Reworking a minibinder against shikimate kinase

A phenylalanine on one of the target's helices is the landmark of this site, with a phenylalanine, a threonine and a tyrosine from the starting binder gathered around it. The target is a shikimate kinase from Bacillaceae, and the binder is a 73-residue helical protein. All structures and outcomes here are computed, and none is measured at the bench.

Target sequence: MNDRIYLTGFMGSGKTTVGQALGKALGYQVIDTDQWIEEDQQKKIKEIFNEGGEKLFRSLETAALRELTQKKAVITTGGGIILKEENRQIMKGSGTVIFLDCAIEEVIRRTSNDDSRPLLKEKSKGDIQSMYEDRLPLYKEADIHLDTTGRSILEIVAELKSAMLK

Starting binder: MKKITEKEAKELAKKVKEFFKKEGLSDKMFNKRLLEAAEFRGAKDLETQYAYLNSLLRLPKEEIEELKEEDKQ

This is the structural model for those sequences.
């Protein structure tokens, strides 16, 4: 089993929750790329955006991935990490990449009910679906694909462990 | 301590939308950027969403041209 296990997926796919449960089940530490960036930079992500926008943040994501190739961990990633080809190549070359998929209808339901994201409440289902569809081919480059829709955390973790033993 | 209200974030989003329109970027491109703001882990943090949106108002010309090319599909 690989020392690095990367969790990717669209917003609402449960990466953080699955990542914590999987790390516990494997005895691996759990590292989130956004938290890693903040600790490494001694800055909050909002400060990074203020200094250099998304372009700076994305360069720091790539730098984080390069450093994480030396860790034994479950690594939870932001939904946009797959947009950059270099990031996909680092993850595929250094560990097992897992795409946690979820039915787009469930993603839309979760984001509509999420009071922490009030700017999304005005967005159409079509906008969210279009973004998901644009990203899907990139997510599908992962080694393991798992549809999490309607499944318990225990079922998801058990299936991921089985898939990685092959 | 500076806190960002939902009203302030919505007002900034309107500013970004108008900026995109003025630069010749489509509503589709604006909506895509707004959705990307929400996908950062800090999307539950209104200050981080605000910082991302505010950075769009400061995009250099070269990056705006890159977005225009993407917008052409």
């Amino acid at each position: 089993m690989n020392d690095r296990i990367y969790l990717t997926g669209f917003m609402g796919s449960g990466k953080t929750t699955v990542g914590q449960a999987l790390g516990k089940a494997l005895g691996y530490q759990v590292i989130d790329t956004d938290q890693w960036i903040e600790e490494d930079q001694q800055k909050k992500i909002k400060e990074i955006f203020n200094e250099g926008g998304e372009k700076l943040f994305r360069s720091l994501e790539t730098a984080a991935l390069r450093e994480l190739t030396q860790k034994k961990a479950v690594i939870t990633t932001g939904g946009g990490i797959i947009l950059k080809e270099e990031n996909r190549q680092i993850m595929k070359g250094s560990g097992t990449v897992i795409f946690l998929d979820c039915a787009i209808e469930e993603v839309i339901r979760r984001t509509s009910n999420d009071d922490s994201r009030p700017l999304l409440k005005e967005k159409s289902k079509g906008d969210i679906q279009s973004m998901y569809e644009d990203r899907l081919p990139l997510y599908k480059e992962a080694d393991i694909h798992l549809d999490t829709t309607g499944r318990s955390i225990l079922e998801i973790v058990a299936e991921l462990k089985s898939a990685m033993l092959k | 301590m500076k806190k960002i209200t939902e009203k302030e974030a919505k007002e900034l989003a309107k500013k970004v939308k108008e900026f995109f329109k003025k630069e010749g970027l489509s509503d589709k491109m604006f909506n895509k950027r707004l959705l990307e703001a929400a996908e950062f882990r800090g999307a539950k943090d209104l200050e981080t969403q605000y910082a991302y949106l505010n950075s769009l108002l400061r995009l250099p010309k070269e990056e705006i041209e890159e977005l225009k090319e993407e917008d052409k599909q």

That phenylalanine is the target's F49, near its E54. The site also takes in a target loop running from S116 to K121 and a patch around M11, M131 and R135. Each step changes a few binder residues in the running best and is compared with it.

Step 1 makes E39Y, Q49F and R58W. The binder's E39 forms a salt bridge with the target's R135 and hydrogen bonds to the M11 backbone, while Q49 and R58 bond to the target backbone at S116 and N50, respectively. The variant ranks worse, so the start remains the running best. The model cannot place it reliably. Trading polar partners for bulky rings probably costs those bonds, though the blame cannot be divided.

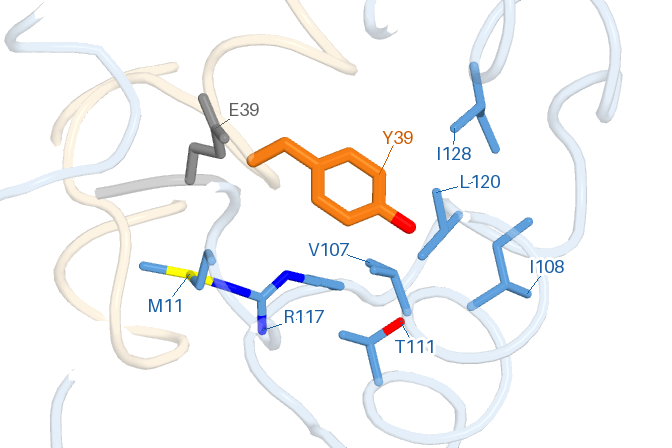
E39Y near the target's M11, R117 and L120, with the old side chain gray, the new one orange and target residues blue. Only one of the repeated predictions is pictured each time, with dashes for its possible hydrogen bonds; a bond that most other predictions lack is treated as absent in the text.

Step 2 combines E36K, F40N and K44G. E36 pairs with the target's R135 but also sits near the like-charged E54. F40 rests on the target's F49, F57 and R58, and K44 grazes S116. This design is predicted to bind more tightly and becomes the running best. K36 now forms a salt bridge with E54, N40 still touches F49, and G44 remains peripheral. Turning repulsion into attraction is a plausible reason, although the changes are not tested separately.

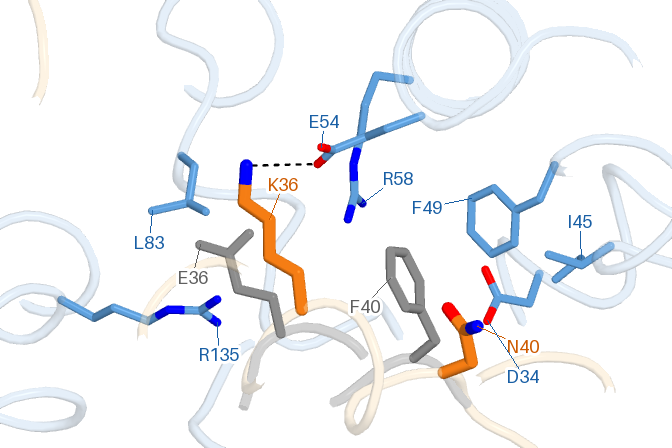
E36K and F40N with the target's F49, E54, R58 and R135.

Step 3 tries E47M and T48I. E47 only brushes the target's K46, whereas T48 nestles against I45, K46 and F49. Predicted binding is far weaker, and both changes are dropped. No dependable pose emerges. Isoleucine may be too large for the threonine's niche, or the lost charge at 47 may matter.

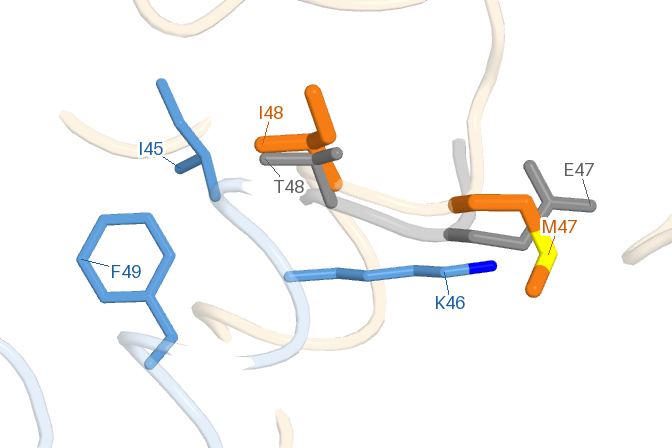
T48I and E47M beside the target's I45, K46 and F49.

Step 4 brings A9I and L35V. A9 hardly reaches the target's L119, and L35 lies against F10, M11, M131 and R135. The pair ranks better and is carried forward. I9 now packs against L119, while V35 sits on the target's D127, I128 and M131. The gain could come from added hydrophobic contact at 9, an easier fit at 35, or both.

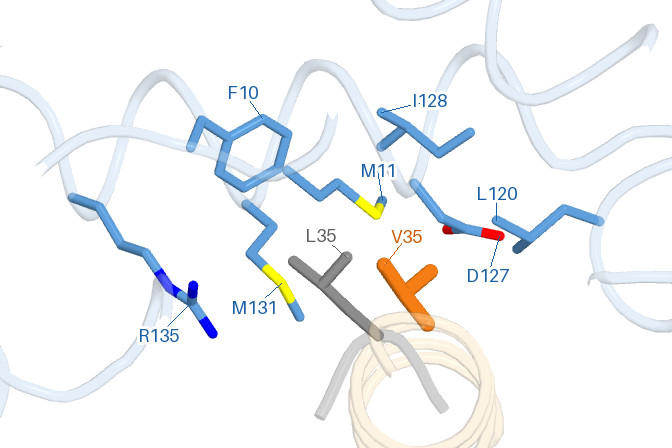
L35V among the target's F10, M11, D127, I128 and M131.

Step 5 introduces K32I, E39Q and A51D. K32 skims the target's M131, E39 touches M11 and pairs with R135, and A51 rests on K46. The result ranks far worse and is set aside. Its placement is uncertain, so any explanation is tentative. Glutamine lacks the charge for the R135 salt bridge, and aspartate puts a charge where a methyl group was packed.

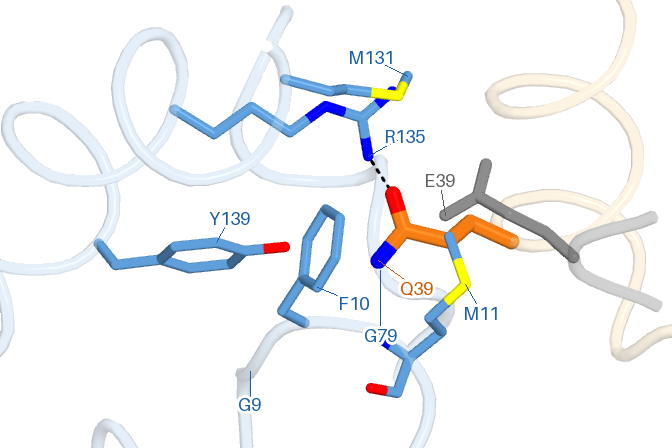
E39Q near the target's M11, G79 and R135.

Step 6 makes V35L and D71E. V35 contacts the target's D127, I128 and M131, and D71 has no lasting contact. The model predicts weaker binding, so valine stays. The restored leucine leans toward the target's F10, M131 and R135, and the binder's N31 moves from D127 to K123 and M131. Since E71 is also off the interface, the likelier cause is that leucine shifts how the second helix sits.

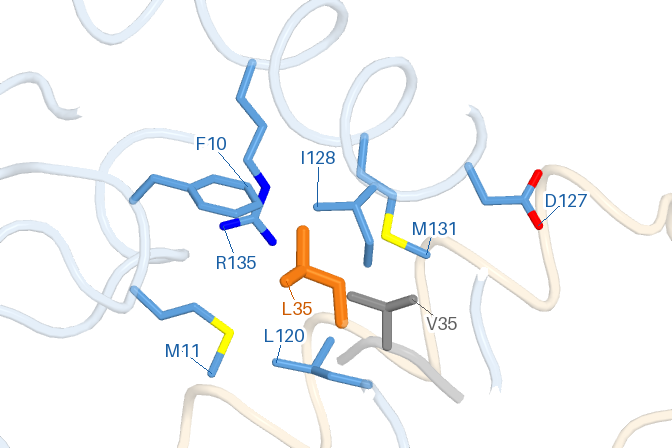
V35L with the target's F10, D127, M131 and R135.

Step 7 pairs E47I with Y52Q. E47 is at the fringe of the target's K46, while Y52 packs against F49 and E54 and hydrogen bonds to the latter. This one ranks far worse, leaving the running best as it is. There is no trustworthy pose to inspect. Glutamine can hydrogen bond but cannot replace a broad aromatic face, which may explain the drop. As in step 3, though, E47 also becomes hydrophobic.

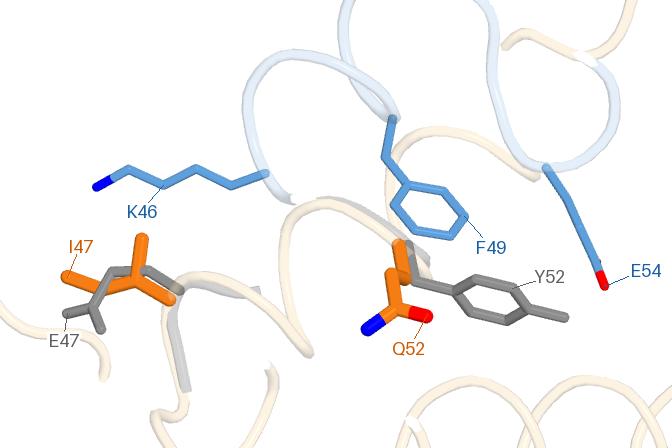
Y52Q and E47I by the target's K46, F49 and E54.

Step 8 tests N31L, L34V and L53K. N31 touches the target's D127, L34 packs against L119, and L53 just reaches that same leucine. Binding is predicted to be much weaker, and nothing is kept. The model does not settle on a complex. A shorter side chain and a new charge around L119 could spoil its hydrophobic surroundings, and leucine is a poor partner for an aspartate.

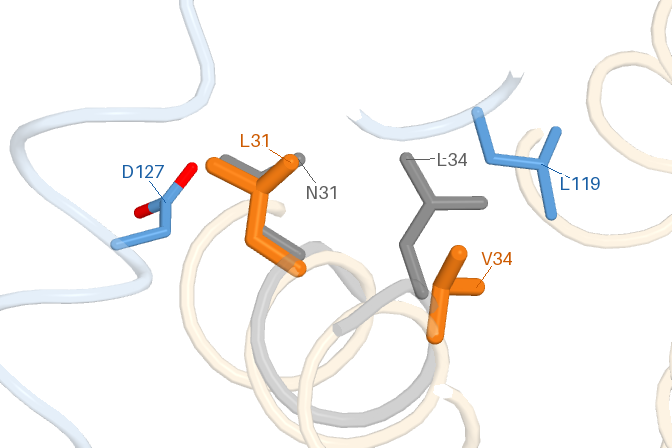
N31L and L34V near the target's D127 and L119, with the variant laid onto the earlier design's pose.

Step 9 makes I9L, E39K and T48E. I9 sits on the target's L119, E39 on M11 and R135, and T48 on I45, K46 and F49. The variant ranks far worse and is discarded. It too lacks a reliable pose. Lysine at 39 would face a positive arginine, and glutamate at 48 would bring charge to a largely nonpolar niche, so either could be responsible.

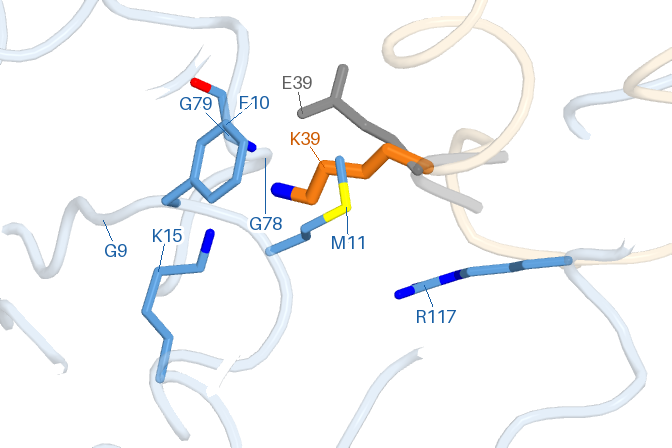
E39K near the target's M11, K15 and R117.

Step 10 tries R33H and A38S. By now R33 makes only glancing contact with the target's E54, while A38 packs against L120 and hydrogen bonds through its backbone to R117. Predicted binding is tighter, and this becomes the running best. H33 and S38 keep much the same contacts, so these do little to explain the gain. One possible contribution is that the binder's K36 no longer sits close to the target's positive R58.

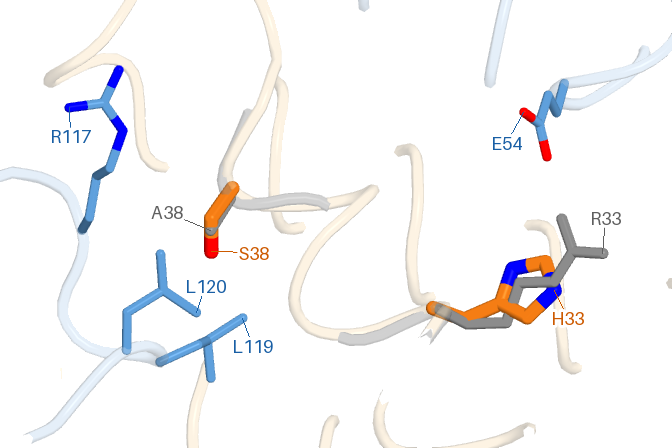
A38S and R33H with the target's E54, R117, L119 and L120.

Step 11 applies H33R, K36E and S38A, all returns to starting residues. H33 grazes the target's E54, K36 pairs with E54 and touches M131, and S38 meets R117 and L120. The combination ranks far worse and is not kept. R33 gains a salt bridge to E54, and A38 keeps the serine's contacts. E36 pairs with R135 but again crowds E54 with negative charge. That repulsion is a reasonable suspect, though the previous step's gain is undone at the same time.

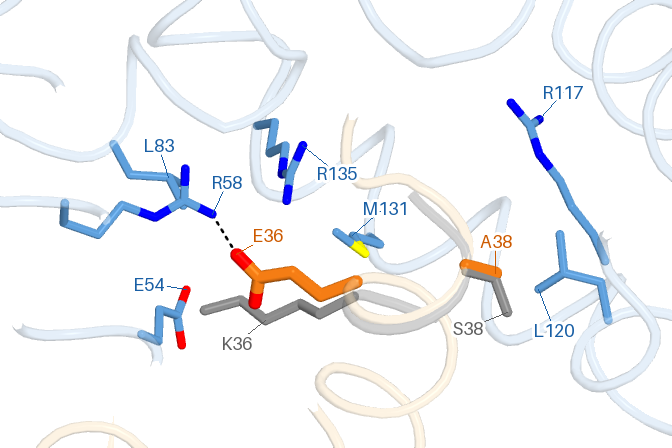
K36E and S38A with the target's E54, R117, L120 and R135.

Step 12 combines K10E and S38L. The binder's K10 rests on the target's P118, near the like-charged K121, and S38 lies against R117 and L120. The design is expected to bind far more weakly, so both are dropped. E10 finds a like charge of its own in the target's E122. L38 reaches M11 but loses the backbone bond to R117, and the binder's N31 and V35 leave D127. The larger side chain may be wedging the helix out of position.

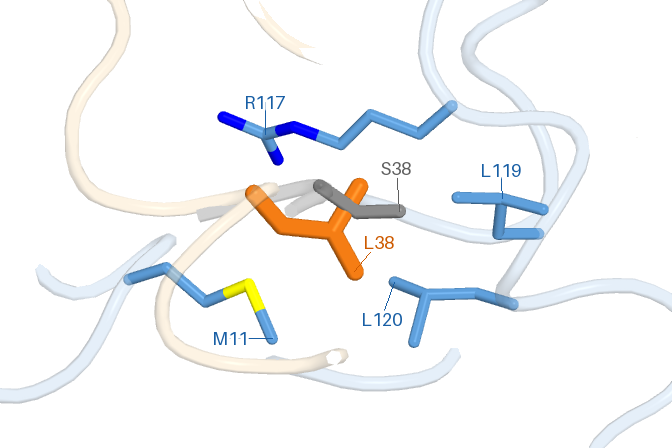
S38L among the target's M11, R117, L119 and L120.

Step 13 makes K36A and S38F. K36 holds the salt bridge to the target's E54, and S38 the backbone bond to R117. The ranking is far worse, and the running best stands. A36 cannot pair with E54. F38 spreads over the target's M11, R117, L119 and L120, yet the backbone bond and the D127 contacts vanish just as with leucine. This suggests that extra bulk at 38 disturbs the fit, with the missing lysine possibly adding to the loss.

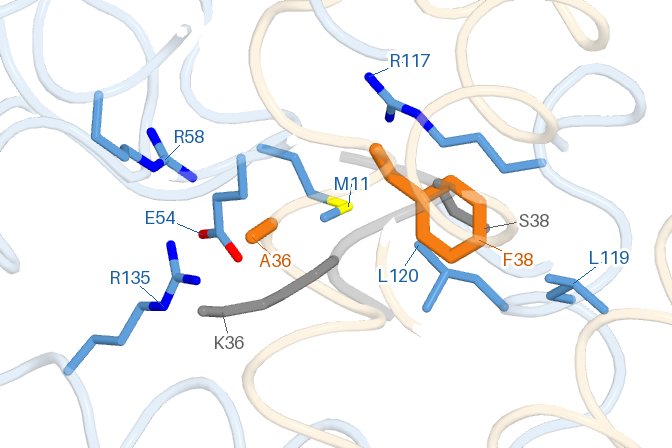
S38F and K36A with the target's M11, E54, R117 and L120.

Step 14 tries V35I and E63K. V35 touches the target's D127 and M131, and E63 lies against K55. Weaker binding is predicted, and neither change is adopted. I35 adds contacts with the target's L120 and I128, while K63 loses touch with the target. Repulsion from K55 could account for this, as could a preference for the smaller valine, which would agree with step 6.

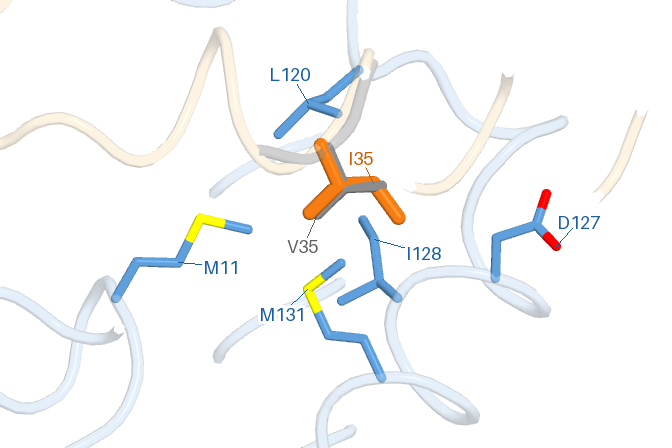
V35I beside the target's L120, D127, I128 and M131.

Step 15 introduces Q49R and E66A. Q49 hydrogen bonds to the target's S116 backbone, and E66 forms a salt bridge with K55. The variant ranks worse and is left behind. R49 keeps the hydrogen bond but brings positive charge near the target's R117, and A66 makes no regular contact. Both changes look electrostatically costly, and their shares are unknown.

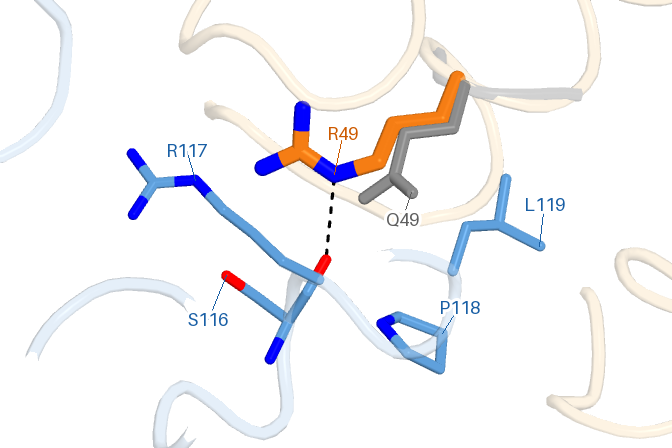
Q49R along the target's S116, R117, P118 and L119.

Step 16 makes M1S and E47K. M1 rests on the target's K46, which E47 only brushes. It ranks about the same, so the running best is retained. S1 loses the contact, and K47 packs against K46 despite their matching charges. These edge positions appear tolerant, at least of polar residues, and negative charge at 47 seems dispensable.

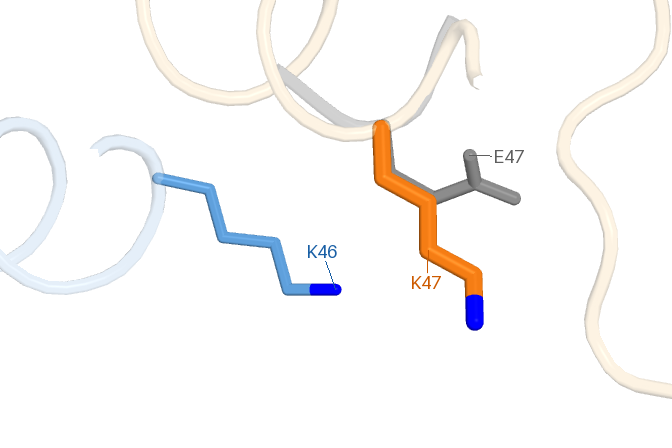
E47K next to the target's K46.

Step 17 tests K36R and L53F. K36 pairs with the target's E54 and touches M131, while L53 now packs against L119. Predicted binding is essentially unchanged, and the running best stays. R36 preserves the salt bridge and reaches the target's L83, but it also approaches the positive R58 and R135. F53 still covers L119. Each replacement seems to do roughly its predecessor's job.

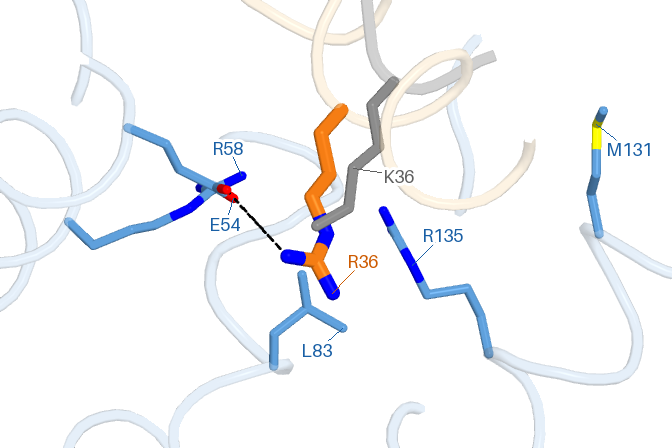
K36R among the target's E54, R58, L83 and R135.

The best design overall is the one from step 10, which carries A9I, R33H, L35V, E36K, A38S, F40N and K44G. It ranks far better than the start, and its interface is predicted with confidence.

Final binder: MKKITEKEIKELAKKVKEFFKKEGLSDKMFNKHLVKASENRGAGDLETQYAYLNSLLRLPKEEIEELKEEDKQ

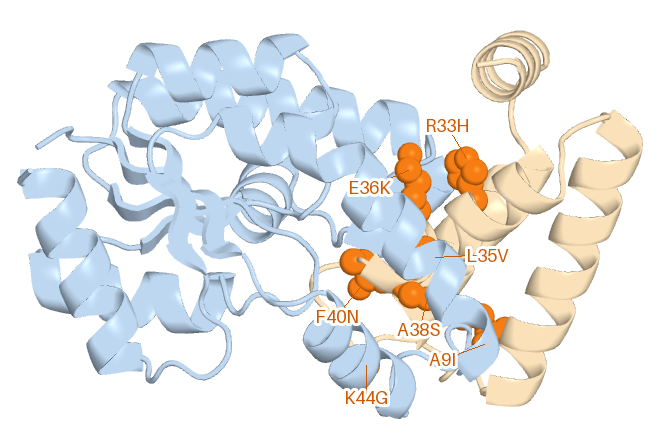
The whole final complex, with the target pale blue, the binder pale orange and side chains that differ from the start as orange spheres.

The predictions favor charges matched to their immediate neighbors: lysine or arginine at binder position 36 for the target's E54, glutamate at 39 for R135, and glutamates at 63 and 66 beside K55. They favor hydrophobic side chains at binder positions 9, 34 and 53 around the target's L119. Small residues suit the middle of the second helix, with valine at 35 against D127 and M131 and serine at 38, whose backbone bonds to R117. On the third helix they favor keeping T48 and Y52 against the target's F49, and a neutral Q49 to bond with the S116 backbone.

The things to avoid are bulk at 38, negative charge at 36, loss of the acid at 39, charge at 48 or 53, and loss of the ring at 52. Because every step changes several residues, these preferences are inferences, and they are weakest where the variant could not be placed. Extra contacts alone are a poor guide here, since the larger side chains at 35 and 38 can touch more of the target in designs that rank worse.